# Substitutions in a minibinder against a bacterial COQ10 START domain protein

The target is a bacterial coenzyme Q-binding protein COQ10 START domain-containing protein.

Target sequence: MKQEHVLNYSLTISLPRVRVFEFFADAANLERITPPELQFSILTPLPIVMCQGALIDYRLKLFGIPFSWKTRITEWSPPVYFEDEQLEGPYQQWIHRHTFTECEDGRTIIDDEVRFRLPSIPLGEAAFPIVRKQLERIFDYRQKTVKAILSSGTI

Starting minibinder, 88 residues: RRRRTIAERFVARVLERLLSPAAQPFFDSAAFSPEDVRALKALLAPEFDRFFAELARASGLSPEEYLRHHRPDGLRERAAVLALLIAP

Predicted complex (target, then binder):
């Protein structure tokens, strides 16, 4: 059985929690915050009704090679948190929890927890250092982009 | 004891390249630019080329003949390696 890896990322946004949650509750915004070189596309017709049990099909591309990904929303508790899981995709397991915490000063902390297991191929756990570096890049882009979008639209 | 297959050697060489100092600028970049992707592709291309040459030789074909026949096995191994680099 492959080891479960856990990665955590945190970002603070100067907006009320309801406004921050609304951004993430709109599936169309997922394309906006994914690095463009991954050529992320939502295949499920928009708009998507986000709720527990919702299914979202994605496509990504790298070096011209397409990758399919199907996600299920497993928990939906606005404006506090939601969780999704990979039903189809390259990982043996991918579970992503999004938590939104409102600070006393009116800011919102976004916490991303990703719990994943690597595929058996290629080479199992030997690939973890590469996967970790790439996920750090992907989430760094995501956080910078979220911050830029939400800051430009409100102040 | 067990000899690695052509596919296992390919994957090992690609992982070694990705862990090398030559790949570090890609992983240090936060830009996700087309230039970064092209540079990474160029870094890995020698291993992709070697992989196809080894597959062609094992099949009794020239690399050109092998590419015309387009075997699914080579595409699967490349996709498996690249899948390490994607996430939604």

All structures and effects on binding described here are computed by a model rather than measured.

## Design 1: L to R at position 19, A to P at position 30

What happens when the binder takes a charge in its first helix and a proline in a loop?

Result: Predicted affinity decreases sharply, so the starting sequence remains the working design. Binder L19 rests against target I130, while binder A30 only grazes target D140, Y141 and K144. The model cannot place the variant reliably. Arginine may suit the nonpolar I130 poorly, but this pair does not separate the two effects.

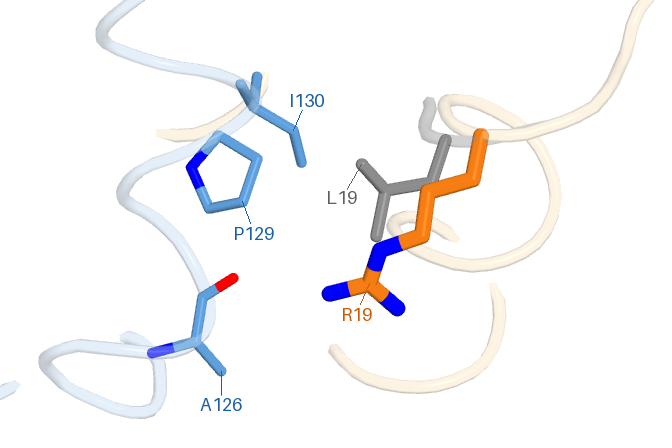
L to R at position 19, with the old side chain gray, the new one orange, and target A126, P129 and I130 blue. Dashes in these pictures mark polar contacts in a single prediction; the text goes by what most predictions agree on, which may be fewer bonds.

## Design 2: L to S at position 84

Can a small polar residue replace this leucine in helix 5?

Result: The calculation strongly disfavors serine, and leucine stays. Binder L84 nestles among target P122, A127 and V131, whereas the variant has no dependable binding mode. Serine is probably too short and polar to cover this hydrophobic patch.

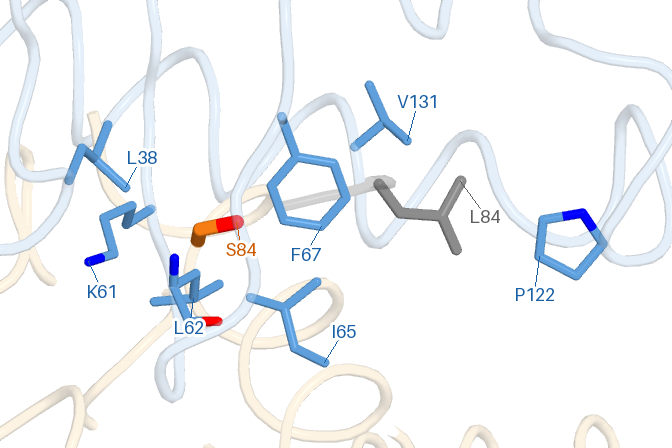
L to S at position 84, shown with target residues including P122 and V131.

## Design 3: K to Q at position 41, I to V at position 86

How does the binder respond to a neutral amide in helix 3 and a shorter side chain in its tail?

Result: The pair is predicted to destabilize the complex greatly and is dropped. Binder K41 lies against target F63, and binder I86 fits among target L62, F67, W69 and P90. Valine may fill that hydrophobic site less well, although the new contacts are uncertain and either substitution could be responsible.

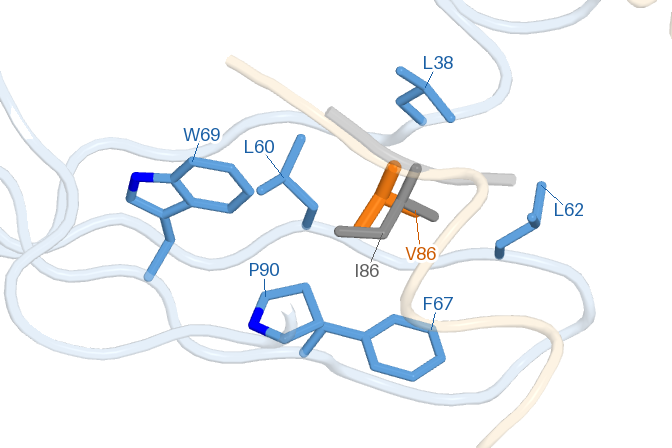
I to V at position 86, with target L62, F67, W69 and P90.

## Design 4: A to Y at position 12, K to L at position 41

What do an aromatic ring in helix 1 and a leucine in helix 3 do together?

Result: The predicted effect is strongly negative, and neither is kept. Binder A12 sits at the fringe of target L123, and binder K41 meets target F63. Both replacements look chemically compatible with those nonpolar partners, and without a trustworthy structure for the variant, the contacts do not explain the loss.

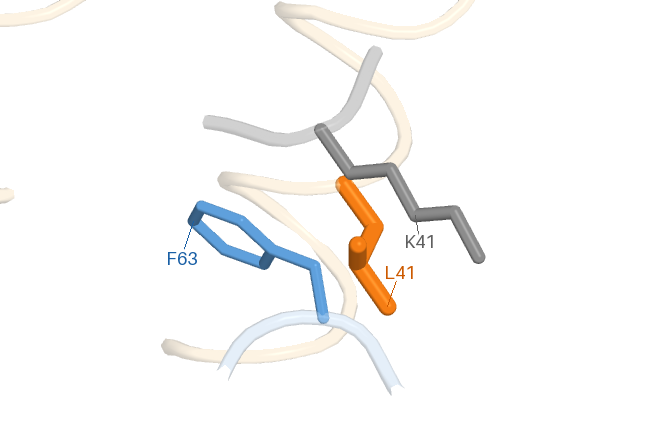
K to L at position 41, beside target F63.

## Design 5: F to P at position 32

What if proline replaces the aromatic residue in the loop before helix 3?

Result: Predicted affinity increases greatly, and this becomes the working design. Binder F32 contacts target P35, E37, R137 and Y141; proline retains only E37 and R137.

Elsewhere, binder E8 gains target P122 and L123, and binder F26 gains target E37 while losing its backbone hydrogen bond to target R137. Binder L82 and L84 lose target L62 and P122, respectively. Proline restricts backbone motion, so the benefit may come from how the loop seats the rest of the binder.

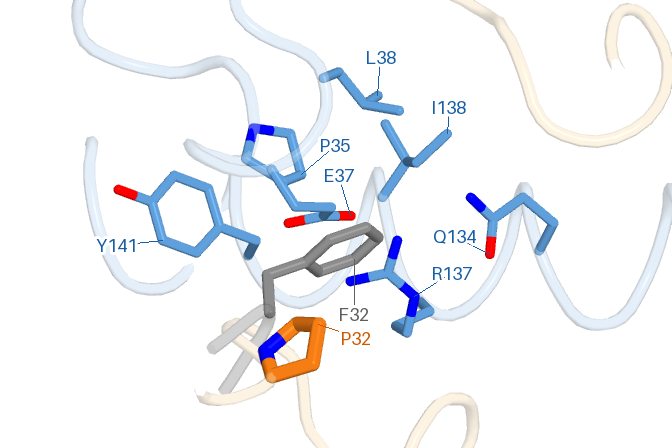
F to P at position 32, with target P35, E37, R137 and Y141.

## Design 6: E to F at position 8, A to V at position 83

How do larger hydrophobic side chains fare in helices 1 and 5?

Result: Together they are heavily disfavored by the calculation and are set aside. Binder E8 lies along target P122 and L123, and binder A83 tucks against target F67, P90 and P119. The variant's placement is uncertain. Crowding at either site is plausible, and valine's branching also makes it a poorer helix former than alanine.

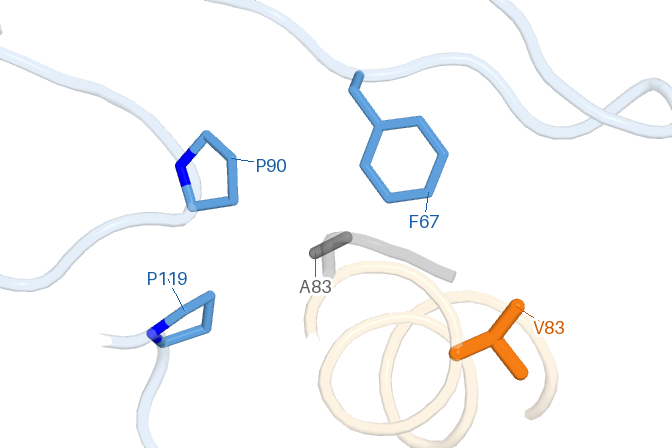
A to V at position 83, with target F67, P90 and P119.

## Design 7: L to F at position 19

Does an aromatic ring here behave differently from leucine?

Result: Predicted affinity is about the same, so L19 stays. Phenylalanine keeps leucine's contact with target I130 and extends to target P129. Binder F27 also gains target I130, and binder I86 gains target L62. Additional contacts need not mean tighter predicted binding.

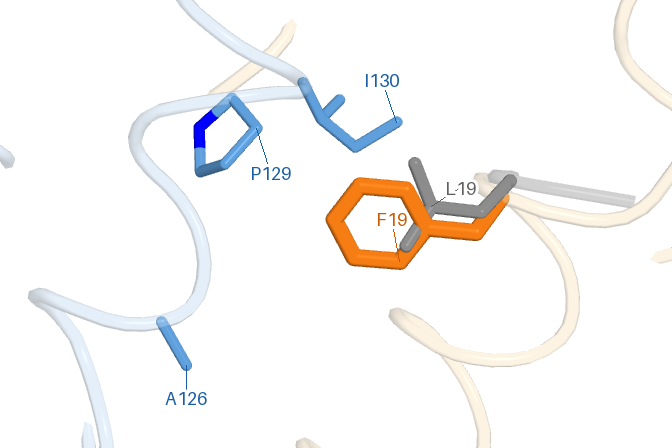
L to F at position 19, near target A126, P129 and I130.

## Design 8: F to D at position 26

What follows from exchanging a ring in helix 2 for a short acid?

Result: Aspartate is predicted to destabilize the complex severely, and F26 is retained. The binder's ring lies across target E37 and R137, while the variant finds no convincing fit. Aspartate could in principle pair with the arginine, but it probably sacrifices packing surface and may be repelled by the glutamate.

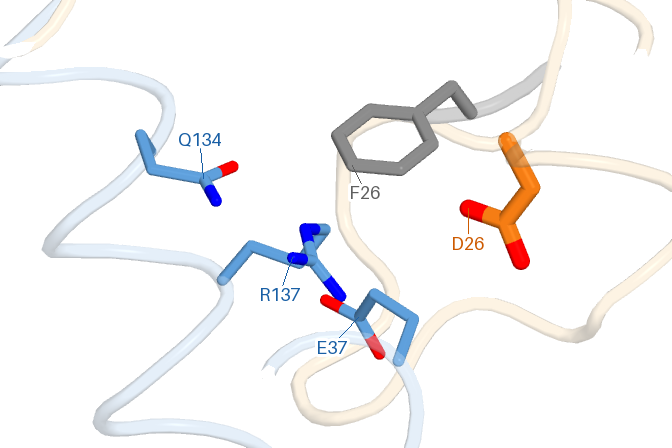
F to D at position 26, with target E37, Q134 and R137.

## Design 9: A to P at position 30, A to K at position 79

How does a second proline in the loop combine with a lysine in helix 5?

Result: The predicted effect is positive, and both substitutions join the working design. Binder P30 preserves alanine's backbone hydrogen bond to target R137 and its contact with target Y141. Where binder A79 scarcely reaches target F67, K79 lies along target I65 and F67 and hydrogen bonds to the backbone of target P66. Binder I86 also picks up target W69.

Lysine's carbon chain and amino tip seem well matched to this strand, while proline may steady the loop, but neither is tested alone. Proline's acceptance here suggests that arginine is the likelier problem in design 1.

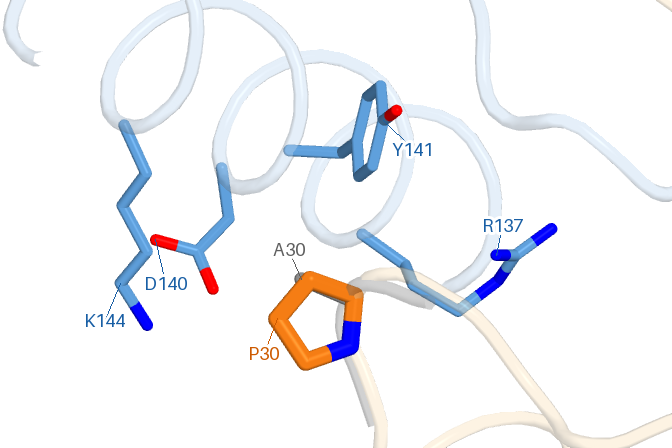
A to P at position 30, with target R137, D140, Y141 and K144.

## Design 10: L to N at position 85, I to L at position 86

What comes of placing an amide and an isomer of isoleucine side by side?

Result: Predicted affinity decreases steeply, and the pair is discarded. Binder L85 contacts target L62 and Q134, with a backbone hydrogen bond to the latter. Binder I86 meets target L60, F67 and W69 and has a backbone hydrogen bond to target Y91. No reliable complex emerges for the variant; added polarity, altered branching or both may disrupt this close fit.

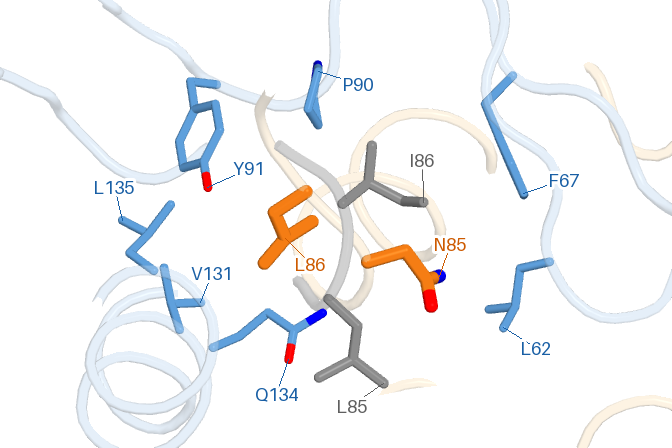
L to N at position 85 and I to L at position 86, with target L62, F67, Y91 and Q134.

## Design 11: R to M at position 4

Does removing a charge near the binder's N terminus matter?

Result: The predicted effect is neutral, and R4 remains. Arginine only brushes target L123, whereas methionine settles against it, as suits a nonpolar chain. Binder I86 meanwhile loses target W69. These changes may offset each other, or both may be minor.

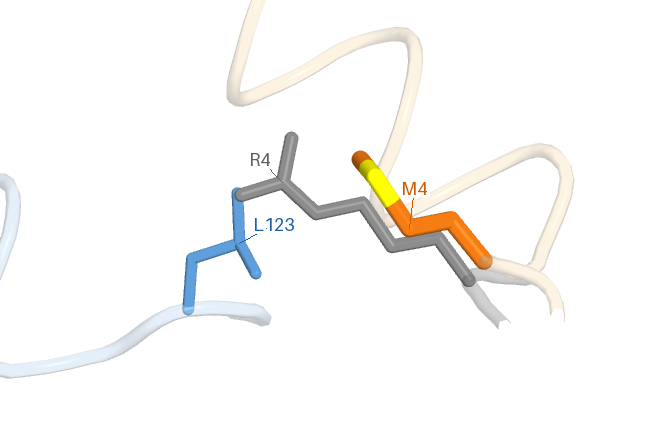
R to M at position 4, beside target L123.

## Design 12: F to E at position 27

Can glutamate stand in for this phenylalanine in helix 2?

Result: The calculation disfavors it by a wide margin, so F27 stays. The binder's ring rests on target K133 and Q134, and the variant cannot be positioned with confidence. Any attraction between glutamate and the lysine apparently fails to replace the ring's packing.

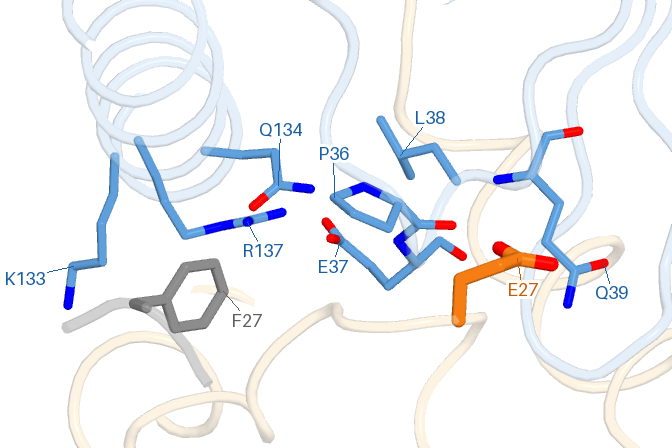
F to E at position 27, with target residues including K133, Q134 and R137.

## Design 13: F to Y at position 27

What about keeping the ring and adding a hydroxyl?

Result: Tyrosine also brings a large decrease in predicted affinity and is rejected. It holds on to target K133 but loses target Q134. Binder F26 loses target E37, and binder I86 trades target W69 for L62. The hydroxyl may be hard to accommodate, suggesting that this site selects for phenylalanine's size and nonpolar edge.

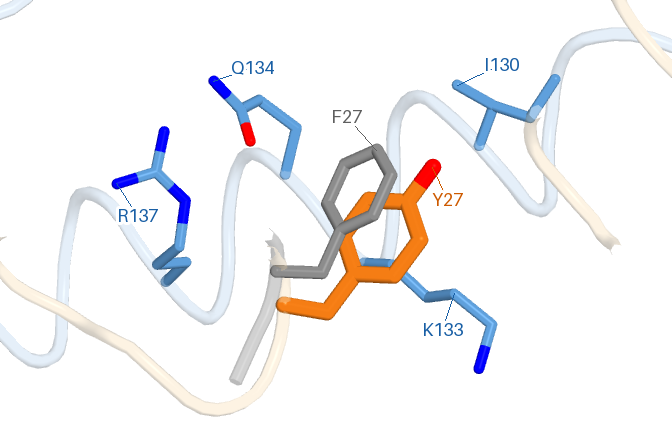
F to Y at position 27, with target I130, K133, Q134 and R137.

## Design 14: F to E at position 27, L to D at position 84

How do acidic residues in helices 2 and 5 behave in combination?

Result: They are predicted to destabilize the complex markedly, leaving the working design unchanged. Binder F27 normally meets target K133 and Q134, and binder L84 sits among target P119, I121, A127 and V131. The variant's contacts are unresolved. Burying aspartate is probably costly, but the glutamate alone already produces a large predicted loss.

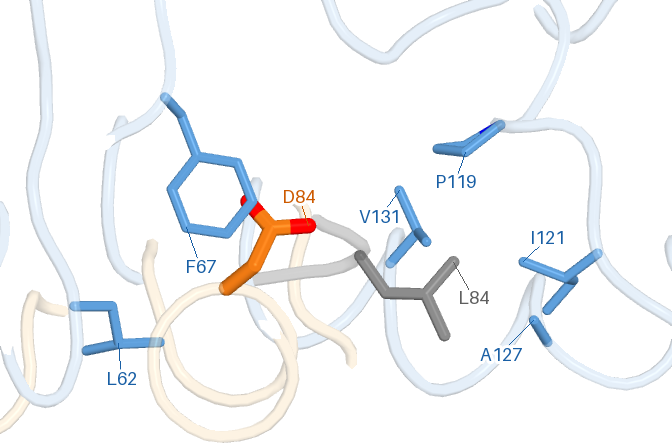
L to D at position 84, with target P119, I121, A127 and V131.

## Design 15: K to R at position 41

Are the two long basic residues interchangeable in helix 3?

Result: The calculation has no clear preference, and K41 is kept. Both side chains lie against target F63, and arginine adds a hydrogen bond to that residue's backbone. Competition with water may leave the new bond with little net value.

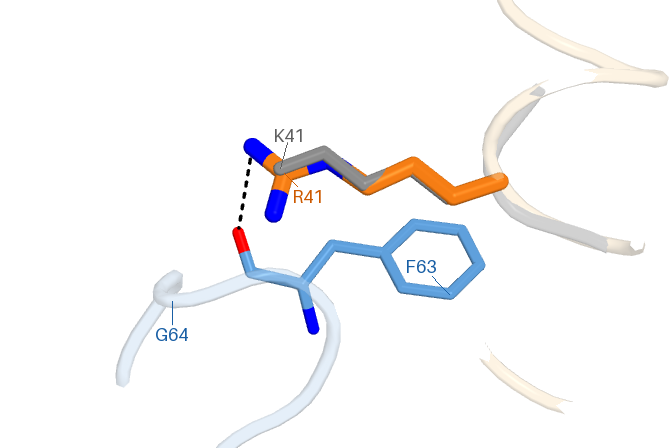
K to R at position 41, with target F63 and G64.

## Design 16: L to I at position 19, P to W at position 32

What happens when different branching in helix 1 accompanies a bulky ring in the loop?

Result: Predicted affinity hardly moves, and neither substitution is adopted. Binder I19 still contacts target I130. Binder W32 retains target E37 and R137, reaches target Q134 and adds a backbone hydrogen bond to E37.

Hydrogen bonds also form from binder Q24 and S29 to target K133 and R137, respectively, and binder L44 meets target F63. However, binder F26 loses target E37 and R137, and binder P30 loses target Y141. The gains and losses may balance, so proline is evidently not the only workable residue at position 32.

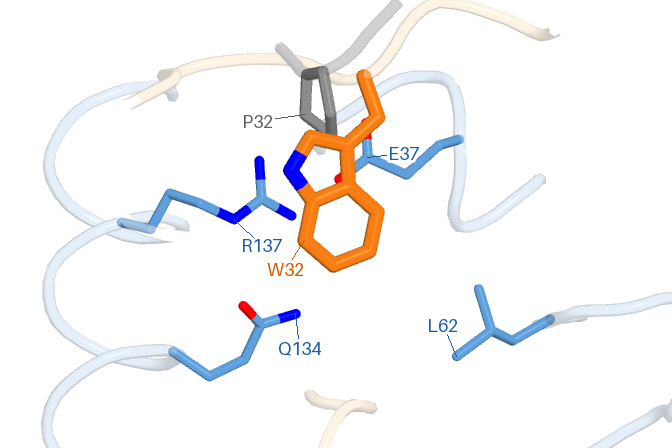
P to W at position 32, with target E37, L62, Q134 and R137.

## Design 17: R to W at position 4

What does a large aromatic residue do near the N terminus?

Result: The predicted stability of the complex is essentially unchanged, so arginine stays. Tryptophan makes fuller contact with target L123, and binder Q24 gains a hydrogen bond to target K133. As with methionine, covering this leucine appears to add little.

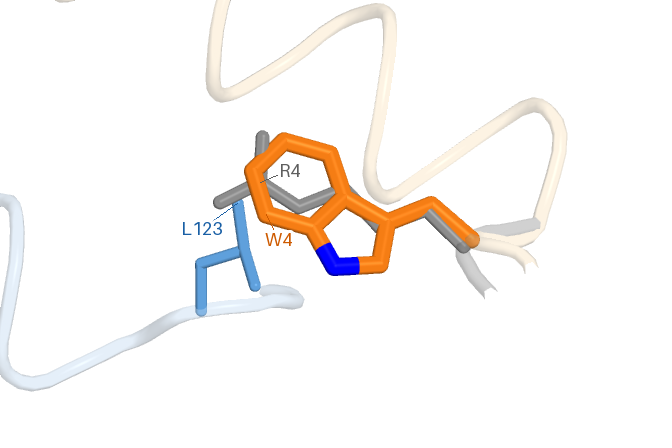
R to W at position 4, beside target L123.

## Design 18: K to R at position 79

How does arginine compare with lysine in helix 5?

Result: The predicted effect is negligible, and K79 remains. Arginine keeps the hydrogen bond to the backbone of target P66 and the contact with target F67, but loses target I65. Either long hydrogen bond donor seems adequate.

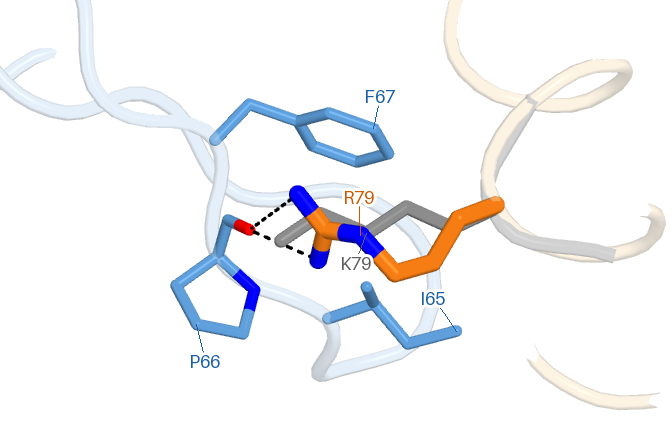
K to R at position 79, with target I65, P66 and F67.

## The resulting binder

Design 9 is the best overall, with much higher predicted affinity than the start and a confidently modelled interface. It carries A to P at position 30, F to P at position 32 and A to K at position 79.

Final sequence: RRRRTIAERFVARVLERLLSPAAQPFFDSPAPSPEDVRALKALLAPEFDRFFAELARASGLSPEEYLRHHRPDGLRERKAVLALLIAP

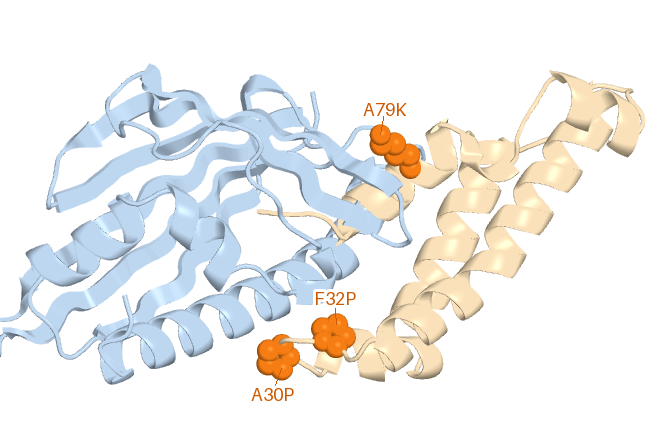
The whole final complex, with the target pale blue, the binder pale orange and side chains that differ from the start as orange spheres.

## What this target wants from a binder

The predictions favor a closely fitting hydrophobic segment at binder positions 82 to 88, facing target residues such as L62, F67, W69, W94 and V131. Leucine at 84 has the most direct support. The case for binder A83, L85 and I86 rests on paired substitutions.

They also favor phenylalanines at binder positions 26 and 27, laid against the long polar side chains of target E37, K133, Q134 and R137. In the following loop, proline is preferred to phenylalanine at 32, though tryptophan does comparably alongside isoleucine at 19. Proline at 30 is favored together with lysine at 79.

Lysine and arginine serve similarly at binder positions 41 and 79, position 19 accepts several hydrophobic residues, and position 4 is permissive. The calculations argue against acids at 26 or 27, tyrosine at 27 and small polar residues at 84. They also caution against adding hydrophobic groups indiscriminately, as in the pairs at positions 8 and 83 or 12 and 41.